Replacements in an antibody Fv against ribosomal protein bS6

The target was small ribosomal subunit protein bS6: MTVKSYDIVIVLDPRLTENNLKDLITKSKKVISSMGGEILTEDNWGLKKLAHPIKNNRDGFYYFIKSRLDVEKIDEIKYNIRVMEGILRISIIKSNVEVVK

The starting Fv, with its heavy and light chains each numbered sequentially, was: VH: DVQLQESGPSLVKPSQTLSLTCSVTGDSITSGNWSWIRKFPGNRLEYMGYVNPSGSTVYNPSLKSRISITRDTSKNQYYLDLNSVTTEDTATYYCANLQRNYWGQGTLVTVSA VL: DIVLTQSPATLSVTPGNSVSLSCRASQSVERMLHWYQQKSHESPRLLIKYARTLESGIPSRFSGSGSGTDFTLSINSVETEDFGMYFCQQRESDPPTFGGGTKLEIK

A model of the two together, with the target as the first chain:
Amino acid sequence: MTVKSYDIVIVLDPRLTENNLKDLITKSKKVISSMGGEILTEDNWGLKKLAHPIKNNRDGFYYFIKSRLDVEKIDEIKYNIRVMEGILRISIIKSNVEVVK
Amino acid sequence: DVQLQESGPSLVKPSQTLSLTCSVTGDSITSGNWSWIRKFPGNRLEYMGYVNPSGSTVYNPSLKSRISITRDTSKNQYYLDLNSVTTEDTATYYCANLQRNYWGQGTLVTVSA
Amino acid sequence: DIVLTQSPATLSVTPGNSVSLSCRASQSVERMLHWYQQKSHESPRLLIKYARTLESGIPSRFSGSGSGTDFTLSINSVETEDFGMYFCQQRESDPPTFGGGTKLEIK
Repeated sequence: MTVKSYDIVIVLDPRLTENNLKDLITKSKKVISSMGGEILTEDNWGLKKLAHPIKNNRDGFYYFIKSRLDVEKIDEIKYNIRVMEGILRISIIKSNVEVVK
Repeated sequence: DVQLQESGPSLVKPSQTLSLTCSVTGDSITSGNWSWIRKFPGNRLEYMGYVNPSGSTVYNPSLKSRISITRDTSKNQYYLDLNSVTTEDTATYYCANLQRNYWGQGTLVTVSA
Repeated sequence: DIVLTQSPATLSVTPGNSVSLSCRASQSVERMLHWYQQKSHESPRLLIKYARTLESGIPSRFSGSGSGTDFTLSINSVETEDFGMYFCQQRESDPPTFGGGTKLEIK
């Protein structure tokens, strides 16, 4: 089992209510922890313009998580978060890499 | 101990609506995405669509509004309706949850005059 | 739609020998590529998830490799229970799509 530190950027649908956004972030963190991830830091980056529209949204709500992850679970974590309704994008990159696209 | 079971008619006439039920036990259909997948004669598999936790659906564009996936959360069942079938819709139909690796046994539906 | 091309269509093998099955994607699917076995009258059985991760309960003689567009399923020392159909599936782009399959049969 190989565990390394990763930067996770989740882009959420800005049309969702504040409570729905909070719920999605909570569910995303639960996916991470249920697969052995250890959340180190997190930061609300807020609304940002998208370089290209996603599902007719020109903006996205950006949420940052730094977490230790089992390298063999990364693809499953990414998939299980990406398929949730309201998630526009998820990026998982080793912590020495840019977090926003 | 999660089980998915397809049910419905095994023979449907052309131009009719093919209607199937997936009964789920051991997990809630309000959690995750619940799919229909079919296998044609000749071993070609086709992903048809899914219903998500909010009850919204996503369909394979190739099925062009002929498809409807609905659910009844009180019975923990979800459904497939495929309108205006032809003999090319003859296939084994599976209900599935790809996130959790759940598959039903499959049910063969033959479309024949 | 992402097209997955599997080769060969049929592979004849004597039990005890090792084989490799190929899956090629029309565009990159990263590691969102899965391998299923399907025997007659059974549901698909997940063998390998995310290109390389062995599903729980699957014998270690199965392994997967690849990323992007070229993927391989390997079976070391084929056993008689391994005969049947093998399909790859991508989940990178909607809709998920399947390869046309490889039939593994006894020589």

Every structure and binding outcome described here was predicted by computation, and none was measured.

Step 1 made the replacements light Arg31Lys and light Glu92Asp. The arginine had rested against target Asp75 in a salt bridge, and the glutamate had paired with target Arg82. The predicted consequence was greatly weakened binding. The variant could not be placed reliably on the target, and the starting design remained the parent sequence. Both charges were conserved, so side-chain reach or shape probably mattered at one position or both.

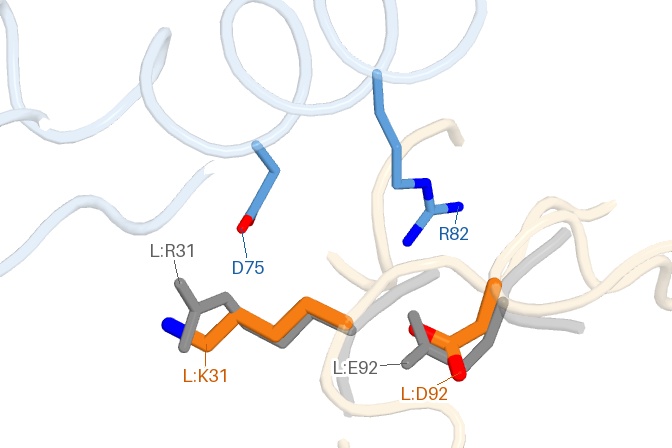
Light Arg31Lys and Glu92Asp overlaid on the parent pose, with old side chains gray, new ones orange, and target Asp75 and Arg82 blue. Each close-up shows one of several predicted models, with close polar atoms joined by dashes; the description keeps to bonds found in a majority of the models.

Step 2 tried light Met32Glu, where the methionine had lain against target Asp75. The computed call was that binding was sharply down. No dependable binding arrangement emerged, and the replacement was dropped. A carboxylate near target Asp75 may have been unfavorable in this sequence context.

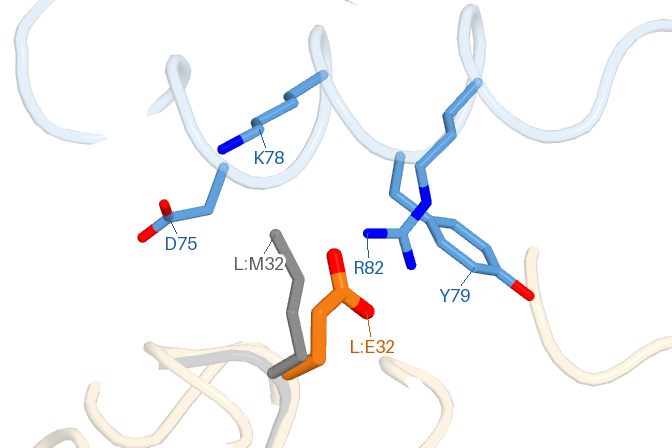
Light Met32Glu overlaid on the parent pose, with target Asp75, Lys78, Tyr79 and Arg82.

Step 3 combined light Thr53Lys and light Asp94Glu. The threonine had only grazed target Glu72, and the aspartate had no lasting target contact. With both adopted, the target was expected to be held more tightly, and this variant became the parent sequence. Light Lys53 hydrogen-bonded to the backbone of target Glu72, while light Glu94 found no steady partner. Elsewhere, heavy Gln99 gained a hydrogen bond to target Asn80, and light Lys49 lost its salt bridge to target Glu76. A long, positive side chain plausibly suited this acidic stretch of helix, although neither replacement was tested alone.

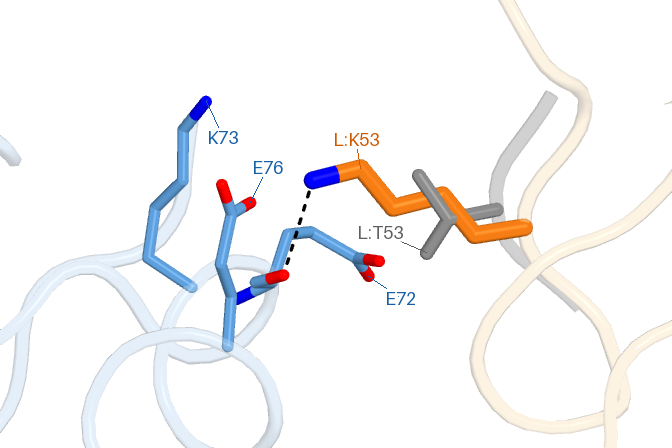
Light Thr53Lys with target Glu72, Lys73 and Glu76.

Step 4 paired light Arg31Lys with light Tyr50Asn. The arginine had been salt-bridged to target Asp75, and the tyrosine had covered target Asp75, Glu76 and Tyr79. The modelled result was much weaker binding. No trustworthy complex formed, and the parent sequence stood. Asparagine probably could not cover the helix as a ring did, but the lysine had also been part of the loss in step 1.

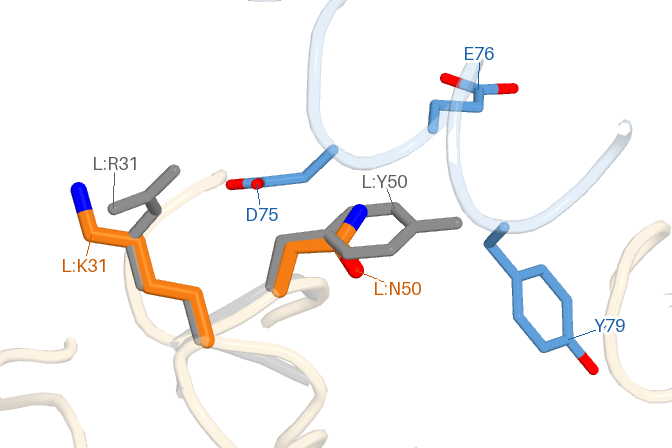
Light Arg31Lys and Tyr50Asn overlaid on the parent pose, with target Asp75, Glu76 and Tyr79.

Step 5 introduced heavy Asn52Asp and light Arg52Thr. In the parent sequence, the asparagine hydrogen-bonded to target Glu85 and the arginine formed a salt bridge with target Glu72. The call for this pair put predicted binding far down. The variant had no well-defined placement and was discarded. Both replacements made the Fv more negative opposite acidic residues, a possible reason for the loss.

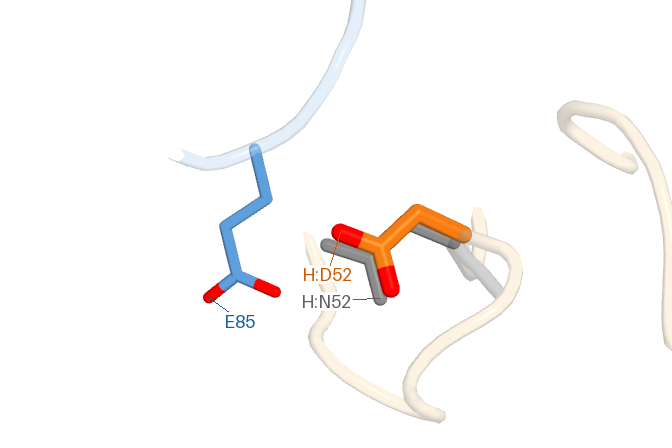
Heavy Asn52Asp overlaid on the parent pose, with target Glu85.

Step 6 tested light Arg31Gln and light Tyr50Phe, changing the arginine paired with target Asp75 and the tyrosine lying across target Asp75, Glu76 and Tyr79. Were these adopted, the target was predicted to be held much more weakly. The new contacts were uncertain, and neither replacement was kept. Since the ring survived, the missing positive charge or the missing hydroxyl was the likelier cause.

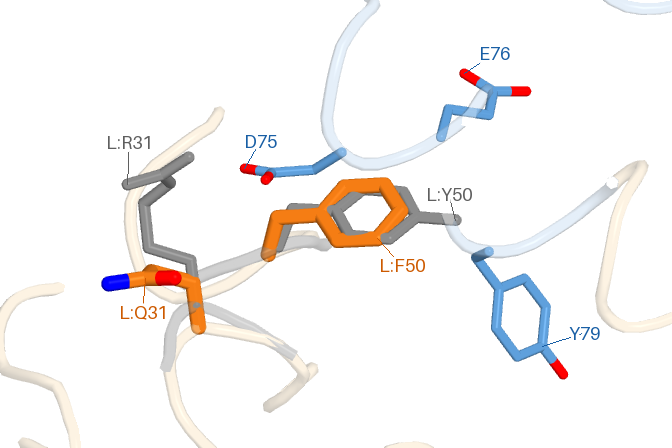
Light Arg31Gln and Tyr50Phe with target Asp75, Glu76 and Tyr79.

Step 7 applied light Met32Glu to the current parent sequence, in which the methionine touched target Asp75 and Lys78. The consequence was a large drop in computed binding. The Fv found no convincing position, and the replacement was set aside. The changes from step 3 had evidently not been enough to accommodate it.

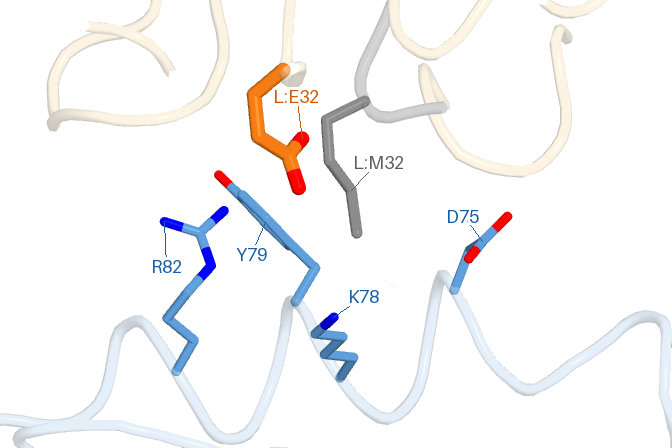
Light Met32Glu with target Asp75, Lys78, Tyr79 and Arg82.

Step 8 brought together heavy Gln99Pro and light Met32Phe. The glutamine had sat against target Tyr79 and Val83 and hydrogen-bonded to target Asn80, while the methionine had touched target Asp75 and Lys78. The modelled verdict was that binding was steeply down. No reliable complex was obtained, and the pair was rejected. Proline could not offer the side-chain hydrogen bond and may have bent CDR-H3, and a rigid phenyl ring may have fitted poorly where methionine had flexed.

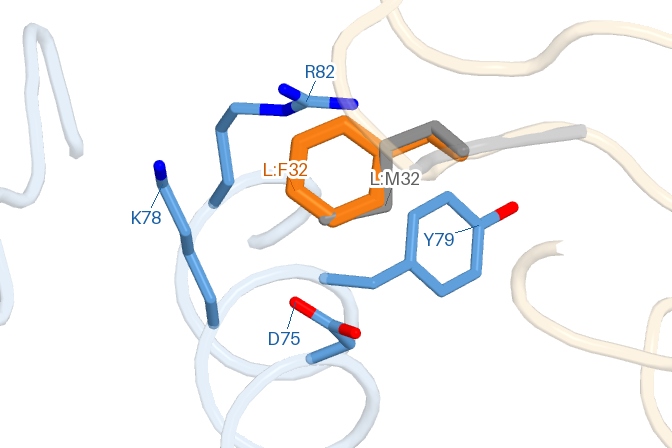
Light Met32Phe overlaid on the parent pose, with target Asp75, Lys78, Tyr79 and Arg82.

Step 9 made heavy Gln99Ile and light Arg91Phe. The glutamine had engaged target Tyr79, Asn80 and Val83, and the arginine had leaned on target Tyr79, with a backbone hydrogen bond to target Arg82. With these in place, the expected hold on the target was far looser. The binding geometry was unresolved, and the parent sequence stayed. The area around target Tyr79 may have needed polar groups as well as bulk, though the two effects could not be separated.

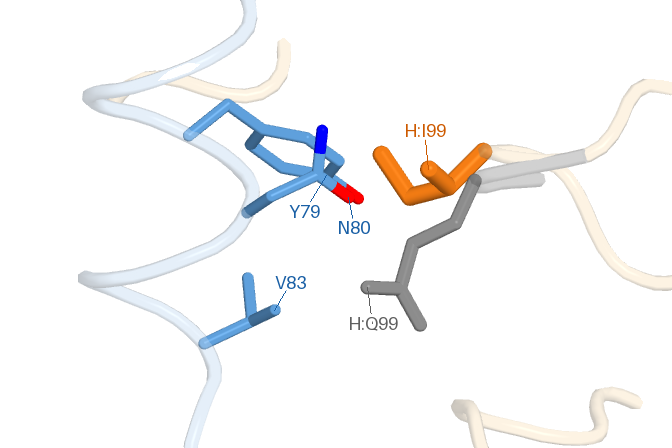
Heavy Gln99Ile overlaid on the parent pose, with target Tyr79, Asn80 and Val83.

Step 10 tried heavy Asn52Arg and heavy Ser56Asp, at CDR-H2 positions that had both hydrogen-bonded to target Glu85. The predicted consequence was weakened binding, and the pair was not kept. Heavy Arg52 lay against target Glu85 but came close to the positive target Lys55, while heavy Asp56 sat near the negative target Glu85. Repulsion between like charges, together with the lost hydrogen bonds, was the likely explanation.

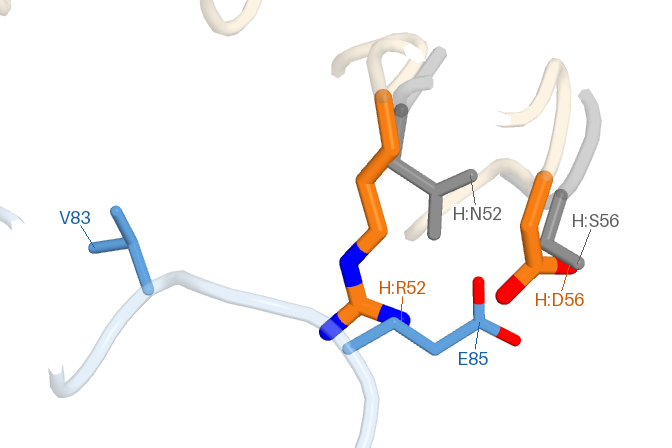
Heavy Asn52Arg and Ser56Asp with target Val83 and Glu85.

Step 11 combined heavy Asn52Tyr with light Met32Glu. The asparagine had hydrogen-bonded to target Glu85, and the methionine had contacted target Asp75 and Lys78. The computed call was that binding was up, and both replacements entered the parent sequence. Heavy Tyr52 rested against target Glu85, while light Glu32 met target Tyr79 and Arg82 and formed a salt bridge with the latter. This variant differed from that of step 7 only by the tyrosine, which may have steadied an arrangement in which the glutamate could reach a positive partner. Whether the tyrosine would have helped without the glutamate was untested.

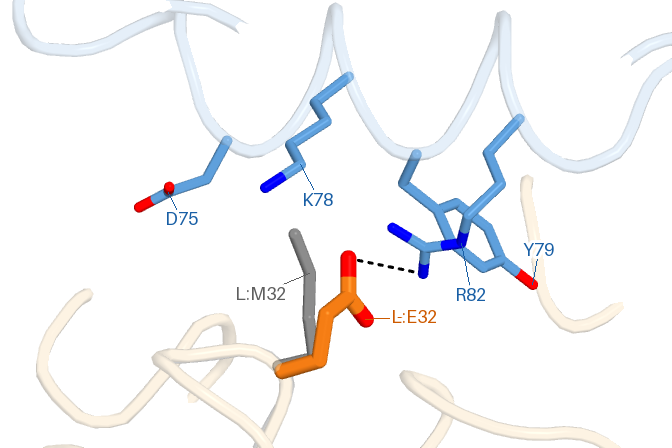
Light Met32Glu with target Asp75, Lys78, Tyr79 and Arg82.

Step 12 introduced light Glu30Asp and light Lys53Arg. The glutamate had paired with target Lys78, and the lysine had hydrogen-bonded to the backbone of target Glu72. Were both adopted, the target was expected to be held about equally tightly, so the parent sequence was retained. Each new residue reproduced the old contact, suggesting some tolerance in length when charge was preserved. Light Glu92 lost its salt bridge to target Arg82 without an evident net cost.

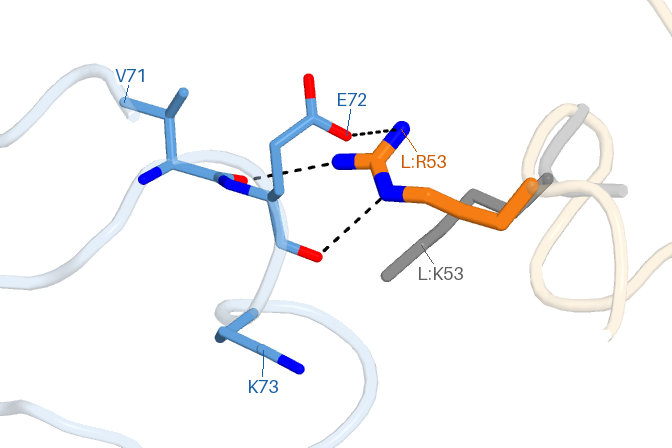
Light Lys53Arg with target Val71, Glu72 and Lys73.

Step 13 tested heavy Asn101Asp, at a CDR-H3 position with no persistent target contact. The modelled consequence was essentially preserved binding, and the replacement was not carried forward. The aspartate also found no partner, so its charge was probably too remote to matter.

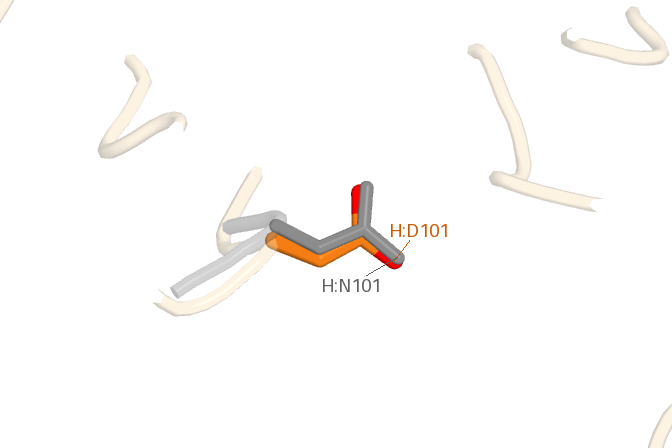
Heavy Asn101Asp, with no target residue near enough to be drawn.

Step 14 paired heavy Ser56Thr with light Arg52Lys. The serine had hydrogen-bonded to target Glu85, and the arginine had been salt-bridged to target Glu72. The call here was that predicted binding was about flat, leaving the parent sequence unchanged. Heavy Thr56 kept the hydrogen bond and also nestled against target Glu85, whereas light Lys52 made no steady contact. Either the salt bridge was worth little or the threonine made up for it.

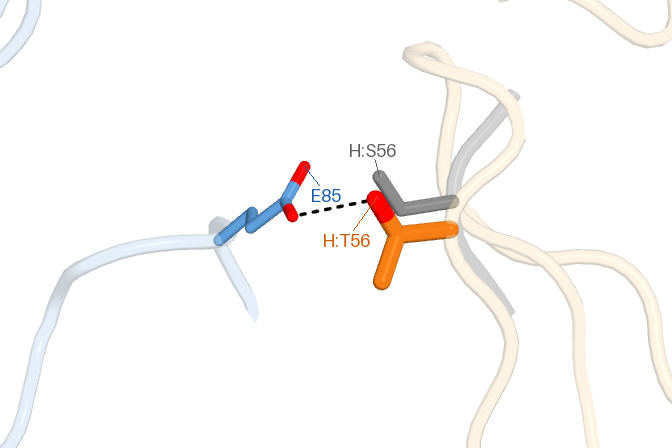
Heavy Ser56Thr with target Glu85.

Step 15 made heavy Asn33Phe and light Tyr50Met. The asparagine had hydrogen-bonded to the backbone of target Val83, and the tyrosine had spanned target Asp75, Glu76 and Tyr79. With these adopted, the computed grip on the target was far weaker. No credible placement was found, and both were dropped. Phenylalanine could not supply that hydrogen bond and methionine lacked a flat aromatic face, so either could have been responsible.

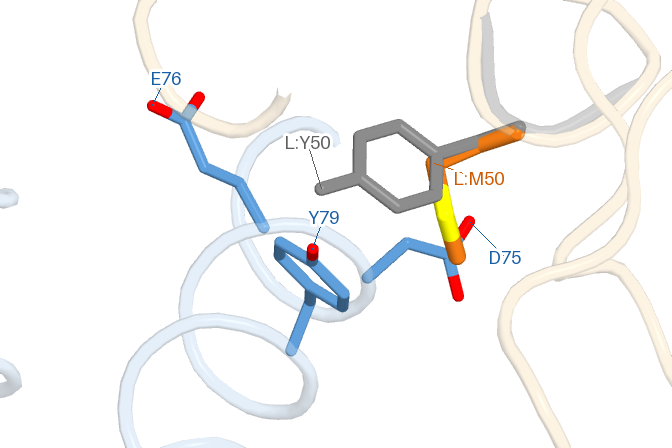
Light Tyr50Met overlaid on the parent pose, with target Asp75, Glu76 and Tyr79.

Step 16 tried heavy Tyr52Lys alone, replacing the ring that had rested on target Glu85. The predicted result was severely weakened binding. The complex was too uncertain for contacts to be assigned, and the tyrosine stayed. Lysine might have paired with target Glu85, but nearby target Lys55 may have repelled it, as suspected for arginine in step 10. The loss also fitted the idea that light Glu32 depended on this tyrosine.

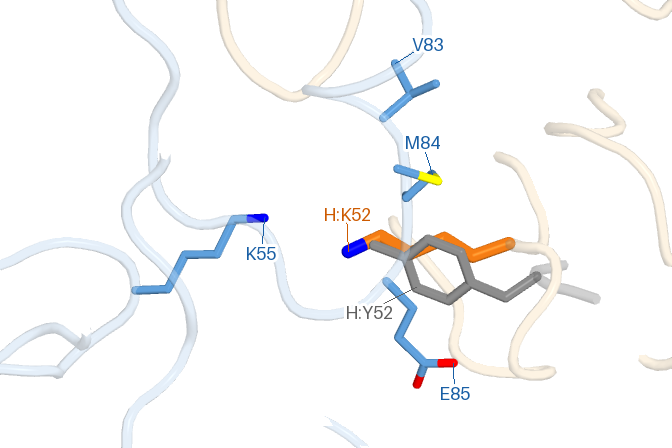
Heavy Tyr52Lys overlaid on the parent pose, with target Lys55, Val83, Met84 and Glu85.

Step 17 combined light Tyr50Arg and light Arg52Leu. The tyrosine had lain over target Asp75, Glu76 and Tyr79, and the arginine had paired with target Glu72. The modelled call was that binding was far down. The variant settled into no clear position and was discarded. Every replacement of light Tyr50 had accompanied a large loss, which suggested that the tyrosine mattered, although it was never changed alone.

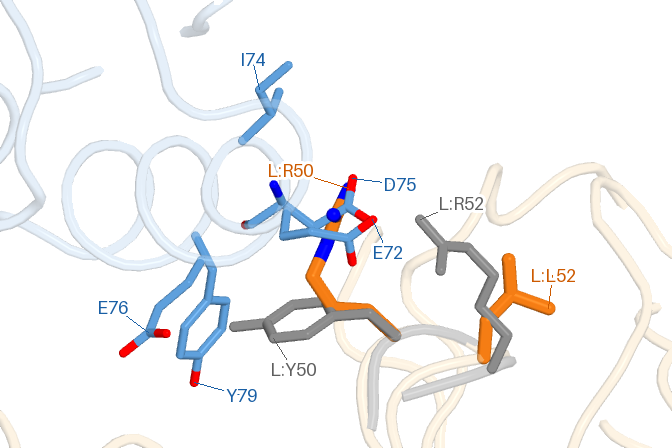
Light Tyr50Arg and Arg52Leu overlaid on the parent pose, with target Glu72, Asp75, Glu76 and Tyr79.

Step 18 tested light Pro95Ile, at a CDR-L3 position without a steady target contact. With it adopted, the target was predicted to be held more tightly, and the variant became the parent sequence. The isoleucine made no lasting contact either, but neighboring light Glu94 gained a salt bridge to target Lys55, while light Glu92 lost its bridge to target Arg82. Removing the proline probably let the loop shift, giving a partner to the glutamate introduced in step 3.

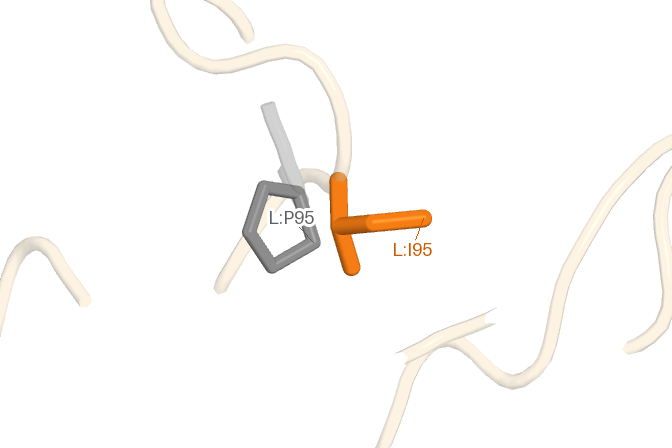
Light Pro95Ile, with no target residue near enough to be drawn.

The best design overall carried heavy Asn52Tyr and light Met32Glu, Thr53Lys, Asp94Glu and Pro95Ile. It was predicted to bind far better than the starting Fv, with a confidently modelled interface.

Its sequence was: VH: DVQLQESGPSLVKPSQTLSLTCSVTGDSITSGNWSWIRKFPGNRLEYMGYVYPSGSTVYNPSLKSRISITRDTSKNQYYLDLNSVTTEDTATYYCANLQRNYWGQGTLVTVSA VL: DIVLTQSPATLSVTPGNSVSLSCRASQSVERELHWYQQKSHESPRLLIKYARKLESGIPSRFSGSGSGTDFTLSINSVETEDFGMYFCQQRESEIPTFGGGTKLEIK

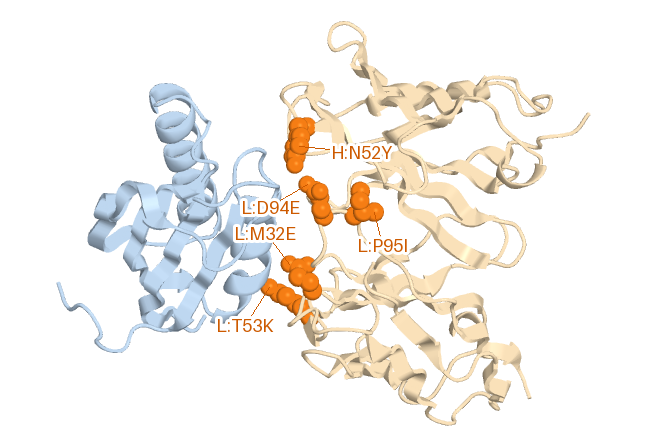
The whole final complex, with the target pale blue, the Fv pale orange and side chains that differ from the start as orange spheres.

Along the target helix, the predictions favored charges matched residue by residue. Light Arg31 faced target Asp75, an acid at light position 30 faced target Lys78, and lysine or arginine at light position 53 reached the backbone of target Glu72. Light Glu32 paired with target Arg82 but was favored only alongside heavy Tyr52. Around target Tyr79, the preferred side chains offered both contact surface and polar groups: light Tyr50, light Arg91 and heavy Gln99, the last also hydrogen-bonding to target Asn80.

Toward the end of the helix and the adjoining loop, the predictions favored neutral residues. Heavy Asn33 bonded to the backbone of target Val83, and target Glu85 was met by tyrosine at heavy position 52 and small hydroxyl side chains at heavy positions 54 and 56. Light Glu94 reached target Lys55 once isoleucine replaced the adjacent proline. The predictions argued against charged residues at heavy positions 52 and 56, and against disturbing light Arg31, light Tyr50 or heavy Gln99, although the evidence for most of these came from paired replacements.